Researcher: The target is a bacterial DNA repair protein: MKNILQYKGYAGNVQFDPDDMIFYGRVMGMKKAHIAYEGKTVDDLVKDFRDAIDDYLNMCAEDGIEPEKPFKGTFNLRLDPELHKRLVVNAADQGMTLNAFVKGILEKSTAEGHRAG

The starting nanobody is: EVQLVESGGGLVKPGGSLRLSCAASGFTSSIRAMAWFRQAPGKEREFVSAIVGGSVTFYADSVKGRFTISRDNAKNSLYLQMNSLRAEDTAVYYCAADRRSVFTDNMEYWGQGTLVTVSS

Backbone model:
């Protein structure tokens, strides 16, 4: 099982800081808004996670702004020039756009990420 | 009256170090998030670093490993230790704070900024 909390469509990680003896994390997939939480116990952590998300959603409602949705399906990737060239050439060789070719590779790799090889 | 006052900016050569301070006063509630943002001439303001809750810290990729954020709860002060400074770190640095555990470009409170210039 992954150490992932979920609430109202947001997902957050869980980490432990042994120096401060505290659990903590942040909501993943957010670019402009950052939501963090912490707790000395699992119950405190889960409560703070949910409270932080509710605080964010209330802030958006009060300010009349649309809450940021995590995982919009776009991100920046920096690649070695040689890898970039191979992707472009292979995509063209298969009659695909670069985006479609890379998306297909990523889907296959992450759908099988729980298996060896 | 809520106030954030930055200090510690100045001129430094590439590779040098500076320590910024931000004194917070006038708050009647606990501050959950404190952050540093910066704005270079002709550019948009960008996130640099934040501390949320007790000791959870965040850094922009461009400063990770070079900058260290810290907070003195007794003095209600925020610090940014900036090492291995580069010309691209030249900017006005702003302290920001929020009573919520969320930090964005629209935080509740902002300081006036302190200028950091990294130049030969």
């Amino acid at each position: 099982m992954k150490n992932i909390l979920q609430y109202k469509g947001y997902a957050g990680n869980v980490q432990f800081d042994p120096d401060d003896m505290i659990f903590y994390g942040r909501v993943m997939g957010m670019k402009k808004a950052h939501i963090a939480y912490e707790g000395k116990t699992v119950d405190d952590l889960v409560k703070d996670f949910r409270d932080a998300i509710d605080d964010y959603l209330n802030m958006c409602a009060e300010d009349g702004i649309e809450p940021e949705k995590p995982f919009k399906g776009t991100f920046n990737l920096r690649l070695d020039p040689e890898l970039h060239k191979r992707l472009v050439v292979n995509a063209a060789d298969q009659g695909m756009t670069l985006n479609a070719f890379v998306k297909g590779i990523l889907e296959k790799s992450t759908a099988e990420g729980h298996r060896a090889g | 009256e809520v106030q954030l006052v930055e200090s510690g900016g100045g001129l430094v050569k590439p590779g040098g170090s500076l320590r910024l301070s931000c004194a917070a006063s006038g708050f009647t509630s606990s501050i959950r998030a404190m952050a540093w943002f910066r704005q270079a001439p002709g550019k948009e303001r960008e996130f640099v670093s934040a501390i949320v809750g007790g000791s959870v810290t965040f850094y922009a990729d461009s400063v990770k490993g070079r900058f260290t954020i810290s907070r003195d709860n007794a003095k209600n002060s925020l610090y940014l230790q900036m090492n291995s400074l580069r010309a691209e770190d030249t900017a006005v640095y702003y302290c920001a704070a929020d009573r919520r555990s969320v930090f964005t470009d629209n935080m509740e409170y902002w300081g006036q900024g302190t200028l950091v210039t990294v130049s030969s």

Modeller: All structures and binding effects here are computed, and none has been tested by experiment.

Researcher: What does F58Q, in the binder's CDR2, do?

Modeller: Computed binding goes down from the starting design, our reference. F58 lies against target R26 and A36, and a polar amide probably replaces that flat ring poorly. The variant has no reliable placement on the target, so its contacts are unknown.

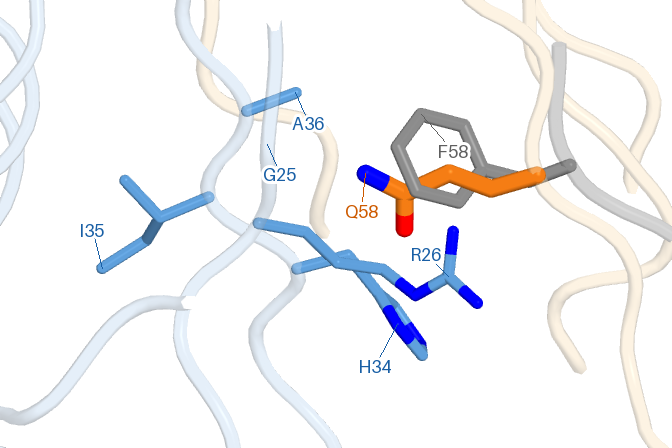
F58Q is shown with the old side chain gray, the new one orange, and target residues including R26, H34 and A36 blue. Here and below, any dashes link polar atoms that lie close in one sampled model; only those that persist from model to model count as bonds in the text.

Researcher: And aspartate there, F58D?

Modeller: Predicted binding is reduced again, and the binding geometry is uncertain. Aspartate could in principle pair with target R26, but the ring's packing seems to be worth more.

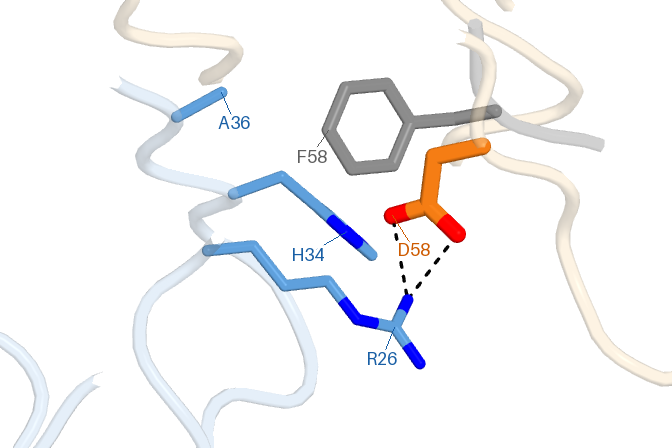
F58D is shown with target R26, H34 and A36.

Researcher: What about R100N with V102L, in CDR3?

Modeller: The pair is expected to reduce affinity. In the reference, R100 rests on target D55 and M59, and V102 on Y56 of the same helix. With no dependable model of the new complex, neither change can be singled out.

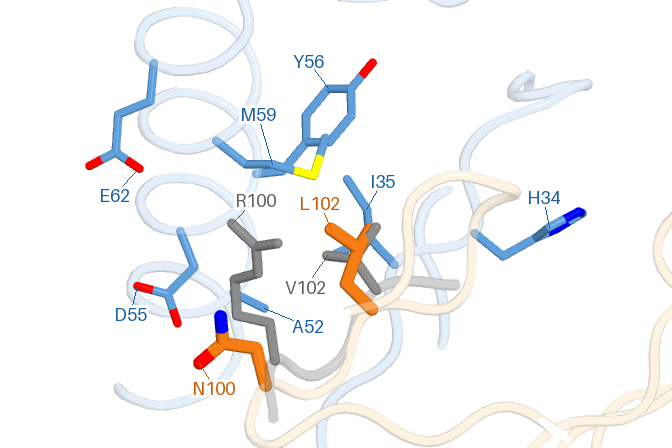
R100N and V102L appear with target residues including D55, Y56 and M59.

Researcher: How does R32Y fare in CDR1?

Modeller: This variant is expected to be a weaker binder. R32 forms a salt bridge with target D48, which neutral tyrosine cannot do. That is a likely cause, though the new arrangement is unresolved.

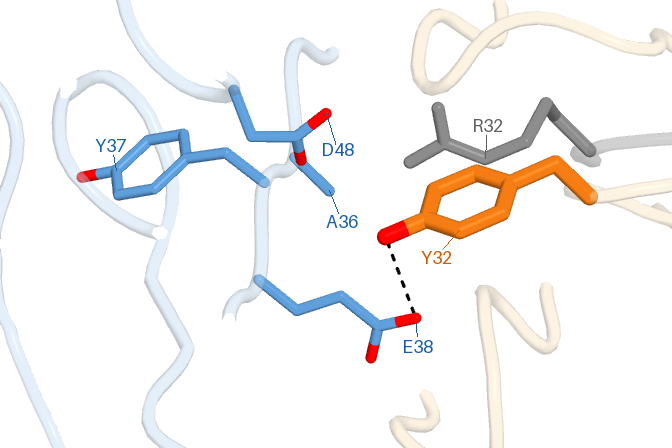
R32Y is shown with target A36, Y37, E38 and D48.

Researcher: Suppose S55D in CDR2 comes with R100P.

Modeller: Computed binding goes down. Binder S55 hydrogen-bonds to target D20, while R100 lies on the target helix. Proline might distort CDR3, but there is no trustworthy pose to show it.

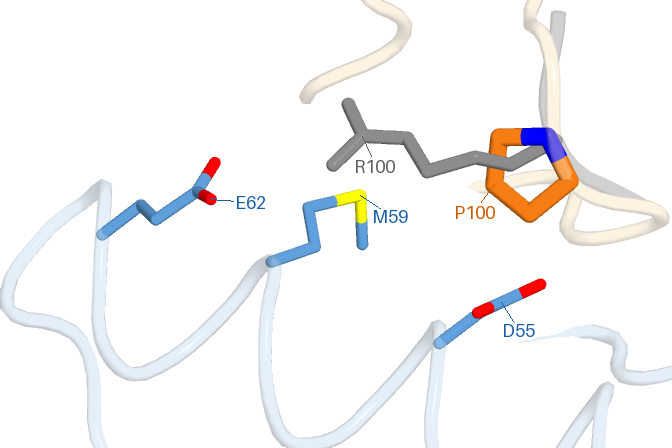
R100P appears with target D55, M59 and E62.

Researcher: And S55D alone?

Modeller: Predicted binding is essentially unchanged. The hydrogen bond goes and the aspartate only grazes target D20, while binder F58 gains contact with target G25. This points to proline as the likely problem in the preceding pair.

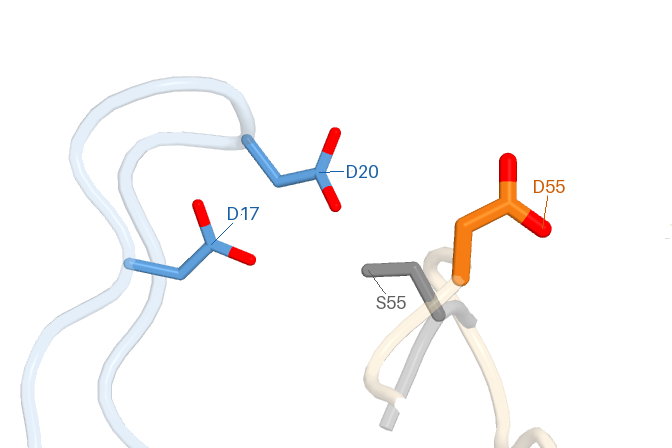
S55D is shown with target D17 and D20.

Researcher: What if R32Y and F58D are combined?

Modeller: Predicted binding is reduced, as with each alone. The binder gives up both the charge that meets target D48 and the ring that covers target R26 and A36, and it cannot be placed with confidence.

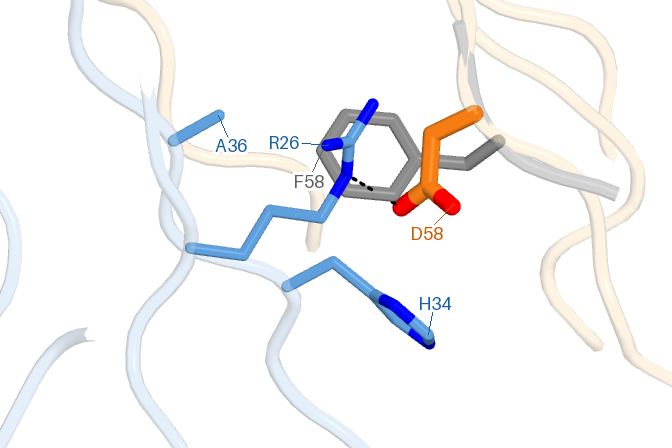
F58D, from this pair, appears with target R26, H34 and A36.

Researcher: What does T104S do in CDR3?

Modeller: Computed binding stays about level. Serine touches target A33 as threonine does, so the extra methyl group appears dispensable.

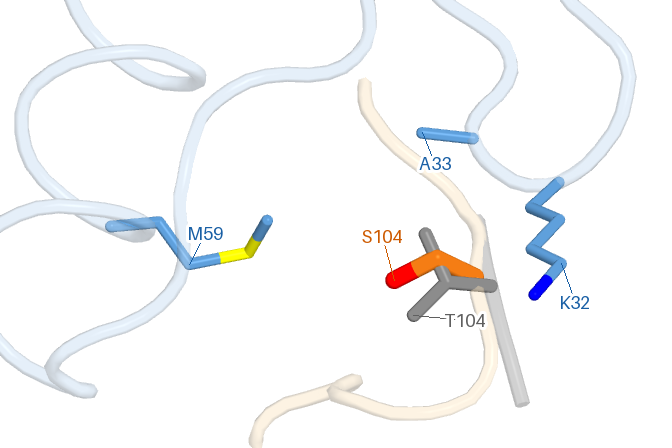
T104S is shown with target K32, A33 and M59.

Researcher: How about R32Y with G54Y in CDR2?

Modeller: These changes are expected to reduce affinity. Besides the R32 salt bridge, the reference has a backbone hydrogen bond from G54 to target E38. The variant's pose is uncertain, and since R32Y is unfavorable alone, the effect of G54Y remains open.

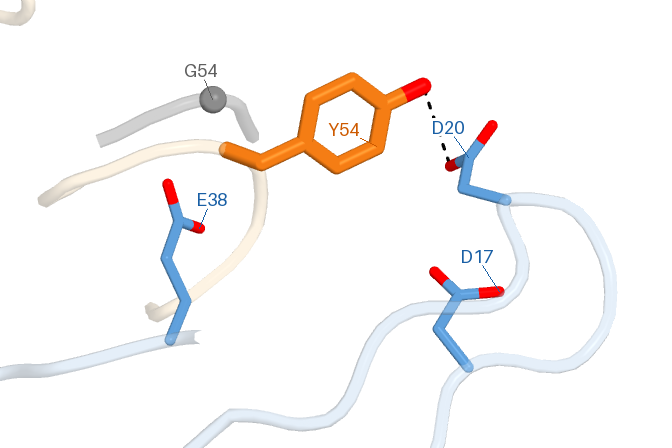
G54Y appears with target D17, D20 and E38.

Researcher: And S101K, in CDR3?

Modeller: Predicted binding is about the same. The backbone-to-backbone hydrogen bond with target A36 survives. Lysine loses serine's additional bond to that backbone, but forms salt bridges with target E38 and D48 and leans on D48. The lost bond and the cost of taking charges out of water may offset those gains.

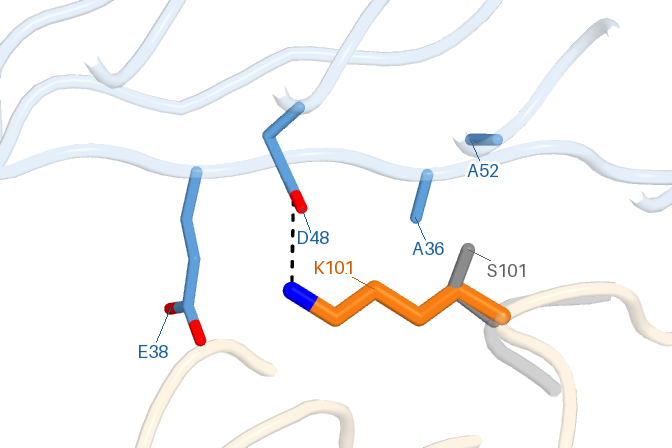
S101K is shown with target A36, E38, D48 and A52.

Researcher: What happens with G53T and V56L, both in CDR2?

Modeller: Computed binding holds steady. Position 53 still only brushes target E38, and leucine sits against target Y24 as valine does. The added bulk finds no new partner.

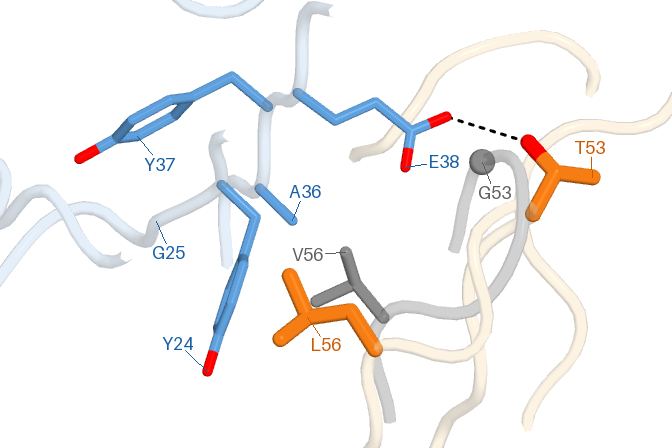
G53T and V56L appear with target residues including Y24 and E38.

Researcher: And V52I, in the same loop?

Modeller: Expected affinity is little changed. Either side chain rests on target A36, so an extra carbon seems merely tolerated. No change so far is carried forward, and the start remains the reference.

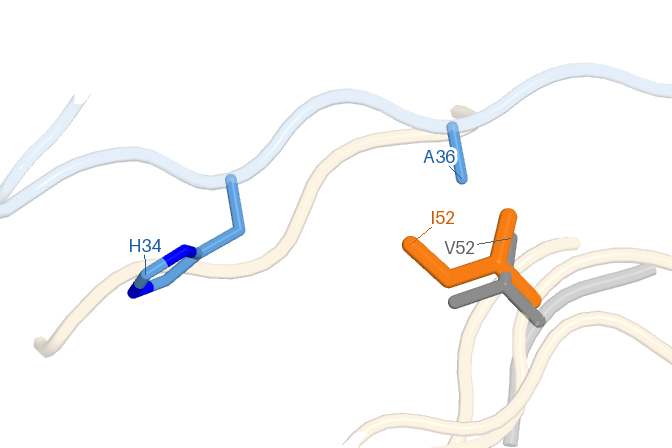
V52I is shown with target H34 and A36.

Researcher: What does R100I do?

Modeller: Predicted binding is improved, and this variant becomes the reference. Arginine lies against target D55 and M59 without forming a salt bridge, and isoleucine keeps the contact with D55. The contacts alone do not explain the gain, though a compact, less flexible side chain may cost less to hold against the helix.

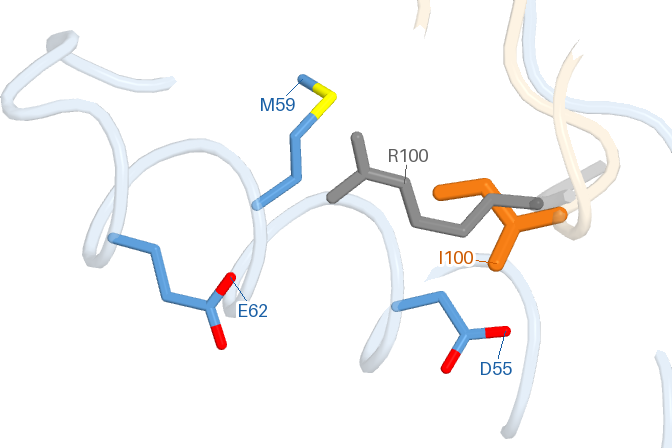
R100I appears with target D55, M59 and E62.

Researcher: On that background, what about S55V with N106Y in CDR3?

Modeller: Computed binding goes up sharply, and both changes join the reference. Valine trades serine's hydrogen bond for packing against target D20, I22 and Y24, and its backbone bonds to target E38. N106 hardly reaches target D63 and I65, whereas tyrosine settles on target M59 and I65.

Nearby, binder G54 and T57 gain backbone hydrogen bonds to target E38 and R26, respectively, and binder V56 reaches target A36. Better coverage of nonpolar surface plausibly seats the loops more closely, but the share of each change is unknown.

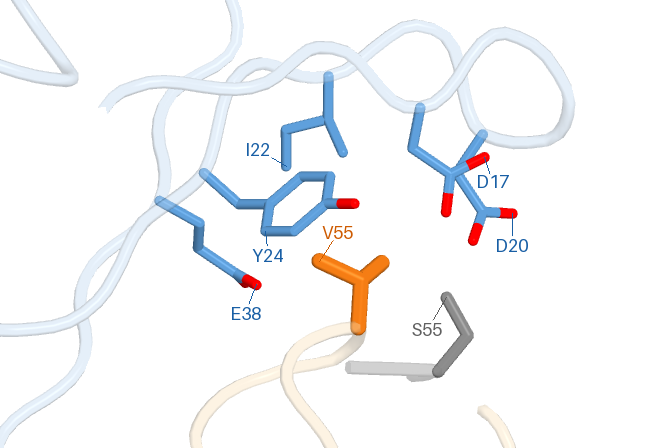
S55V is shown with target D17, D20, I22, Y24 and E38.

Researcher: How does I100L compare?

Modeller: It is expected to reduce affinity, so isoleucine stays. In this background both isomers touch target D55 and M59. With leucine, binder S101 gains a hydrogen bond to the backbone of target A36, while V55 loses its backbone bond to target E38. Branching close to the backbone may fit better here, though the contacts leave that unsettled.

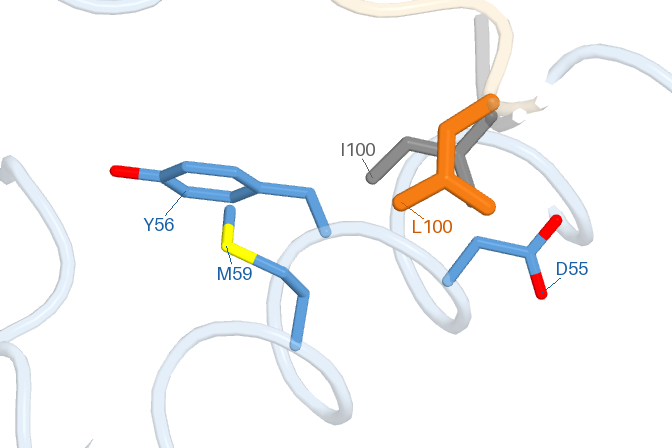
I100L appears with target D55, Y56 and M59.

Researcher: And V55D together with I100H?

Modeller: This is expected to be a much weaker binder, and no reliable complex emerges. Aspartate would bring negative charge to where valine meets target D20, I22 and Y24, and histidine puts a polar ring in place of isoleucine on the target helix. Either could contribute.

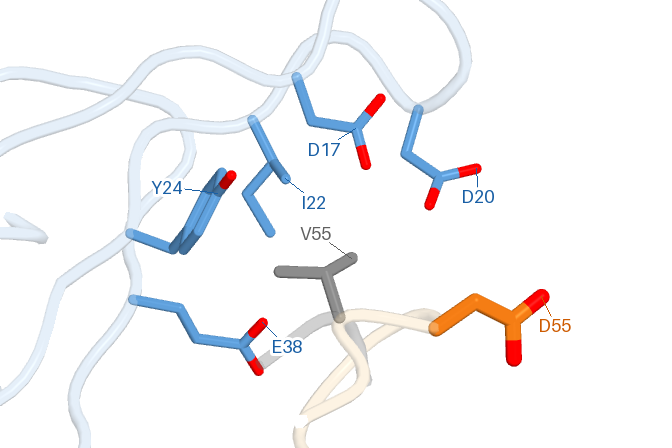
V55D is shown with target D17, D20, I22, Y24 and E38.

Researcher: What about V55R with T104N?

Modeller: Predicted binding is greatly reduced, so the reference stands. Arginine forms salt bridges with target D17, D20 and E38 and keeps valine's packing partners, while asparagine still touches target A33. However, binder G54 loses its bond to target E38, and Y106 leaves target M59. The new charge pairs may not repay a disturbed fit, but T104N could share the blame.

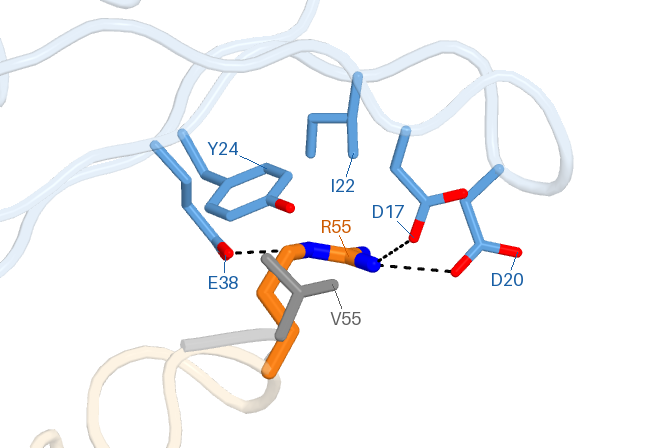
V55R appears with target D17, D20, I22, Y24 and E38.

Researcher: What does F103V do in CDR3?

Modeller: It is expected to enhance affinity and is carried into the reference. Valine keeps both the backbone-to-backbone hydrogen bond and the packing with target H34, which binder framework residue F47 now also touches. Removing the ring may let the framework approach. The gain comes although V55 loses its backbone bond to target E38 and Y106 its contact with target M59.

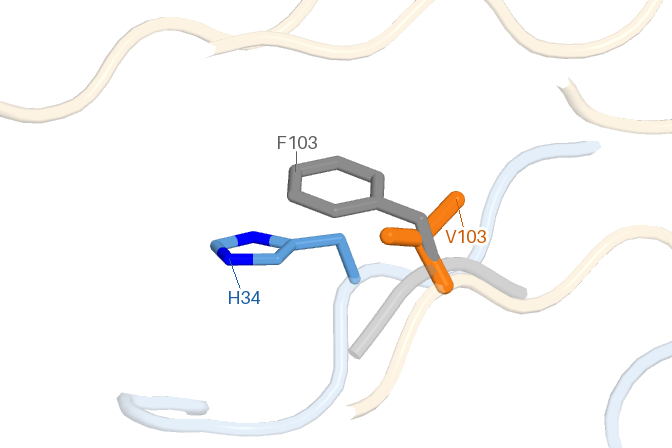
F103V is shown with target H34.

Researcher: And G53E with F58T?

Modeller: Computed binding goes down, and neither is kept. Where glycine scarcely meets the target, glutamate presses against target A36, Y37 and E38, with its charge close to the acidic E38 and D48. Threonine hydrogen-bonds to target R26 and still touches H34, but lacks the ring's packing on R26 and A36. Repulsion and lost packing probably outweigh the gains, which include a bond from binder S101 to the backbone of target A36.

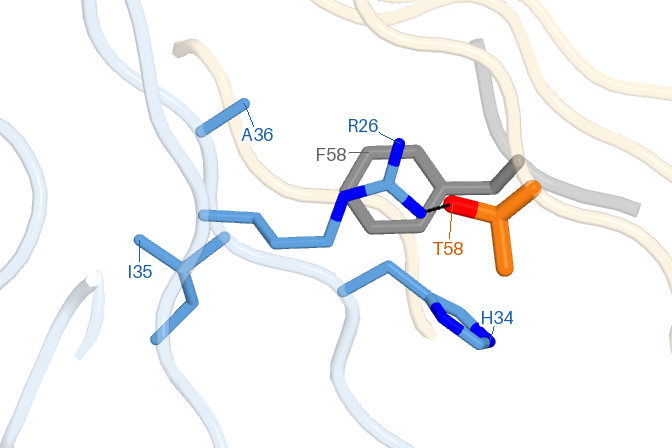
F58T appears with target R26, H34, I35 and A36.

Researcher: Which design ranks highest overall?

Modeller: The one carrying S55V, R100I, F103V and N106Y. It is expected to be a much stronger binder than the start, and its interface is predicted with confidence.

Its sequence is: EVQLVESGGGLVKPGGSLRLSCAASGFTSSIRAMAWFRQAPGKEREFVSAIVGGVVTFYADSVKGRFTISRDNAKNSLYLQMNSLRAEDTAVYYCAADRISVVTDYMEYWGQGTLVTVSS

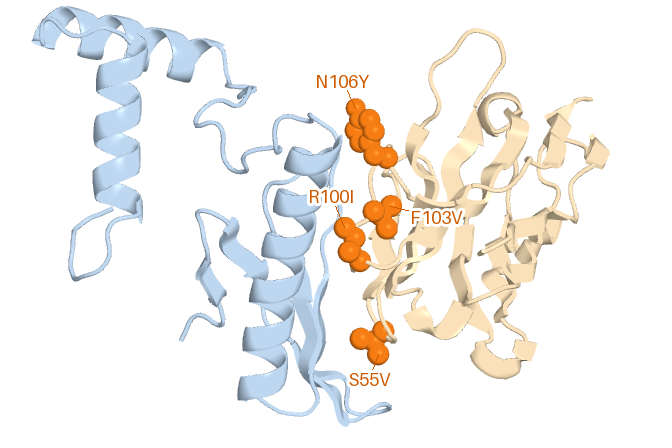
The whole final complex shows the target in pale blue and the binder in pale orange, with side chains that differ from the start as orange spheres.

Researcher: What does this target want from a binder?

Modeller: The predictions favor compact nonpolar side chains supported by backbone hydrogen bonds. Binder G54, T57, S101 and V103 make those bonds to target E38, R26, A36 and H34, respectively. On the target's strands, the favored design sets V55 against I22 and Y24, and the F58 ring against R26 and A36. On its helices, binder R32 supplies a positive charge for D48, I100 meets D55 and M59, and V102 meets Y56. Valine is preferred to phenylalanine at binder position 103. Y106 covers target I65, though its benefit is seen only together with V55. Positions 52 and 104 tolerate conservative changes, and 101 accepts lysine.

The predictions argue against removing the R32 charge or the F58 ring, and even against swapping I100 for leucine. Proline at 100, glutamate at 53 and either charge in place of V55 also look unfavorable, on the evidence of paired changes. Although this site is rich in acidic residues, neither variant that adds salt bridges improves computed binding, so the predictions favor a close fit over extra charge.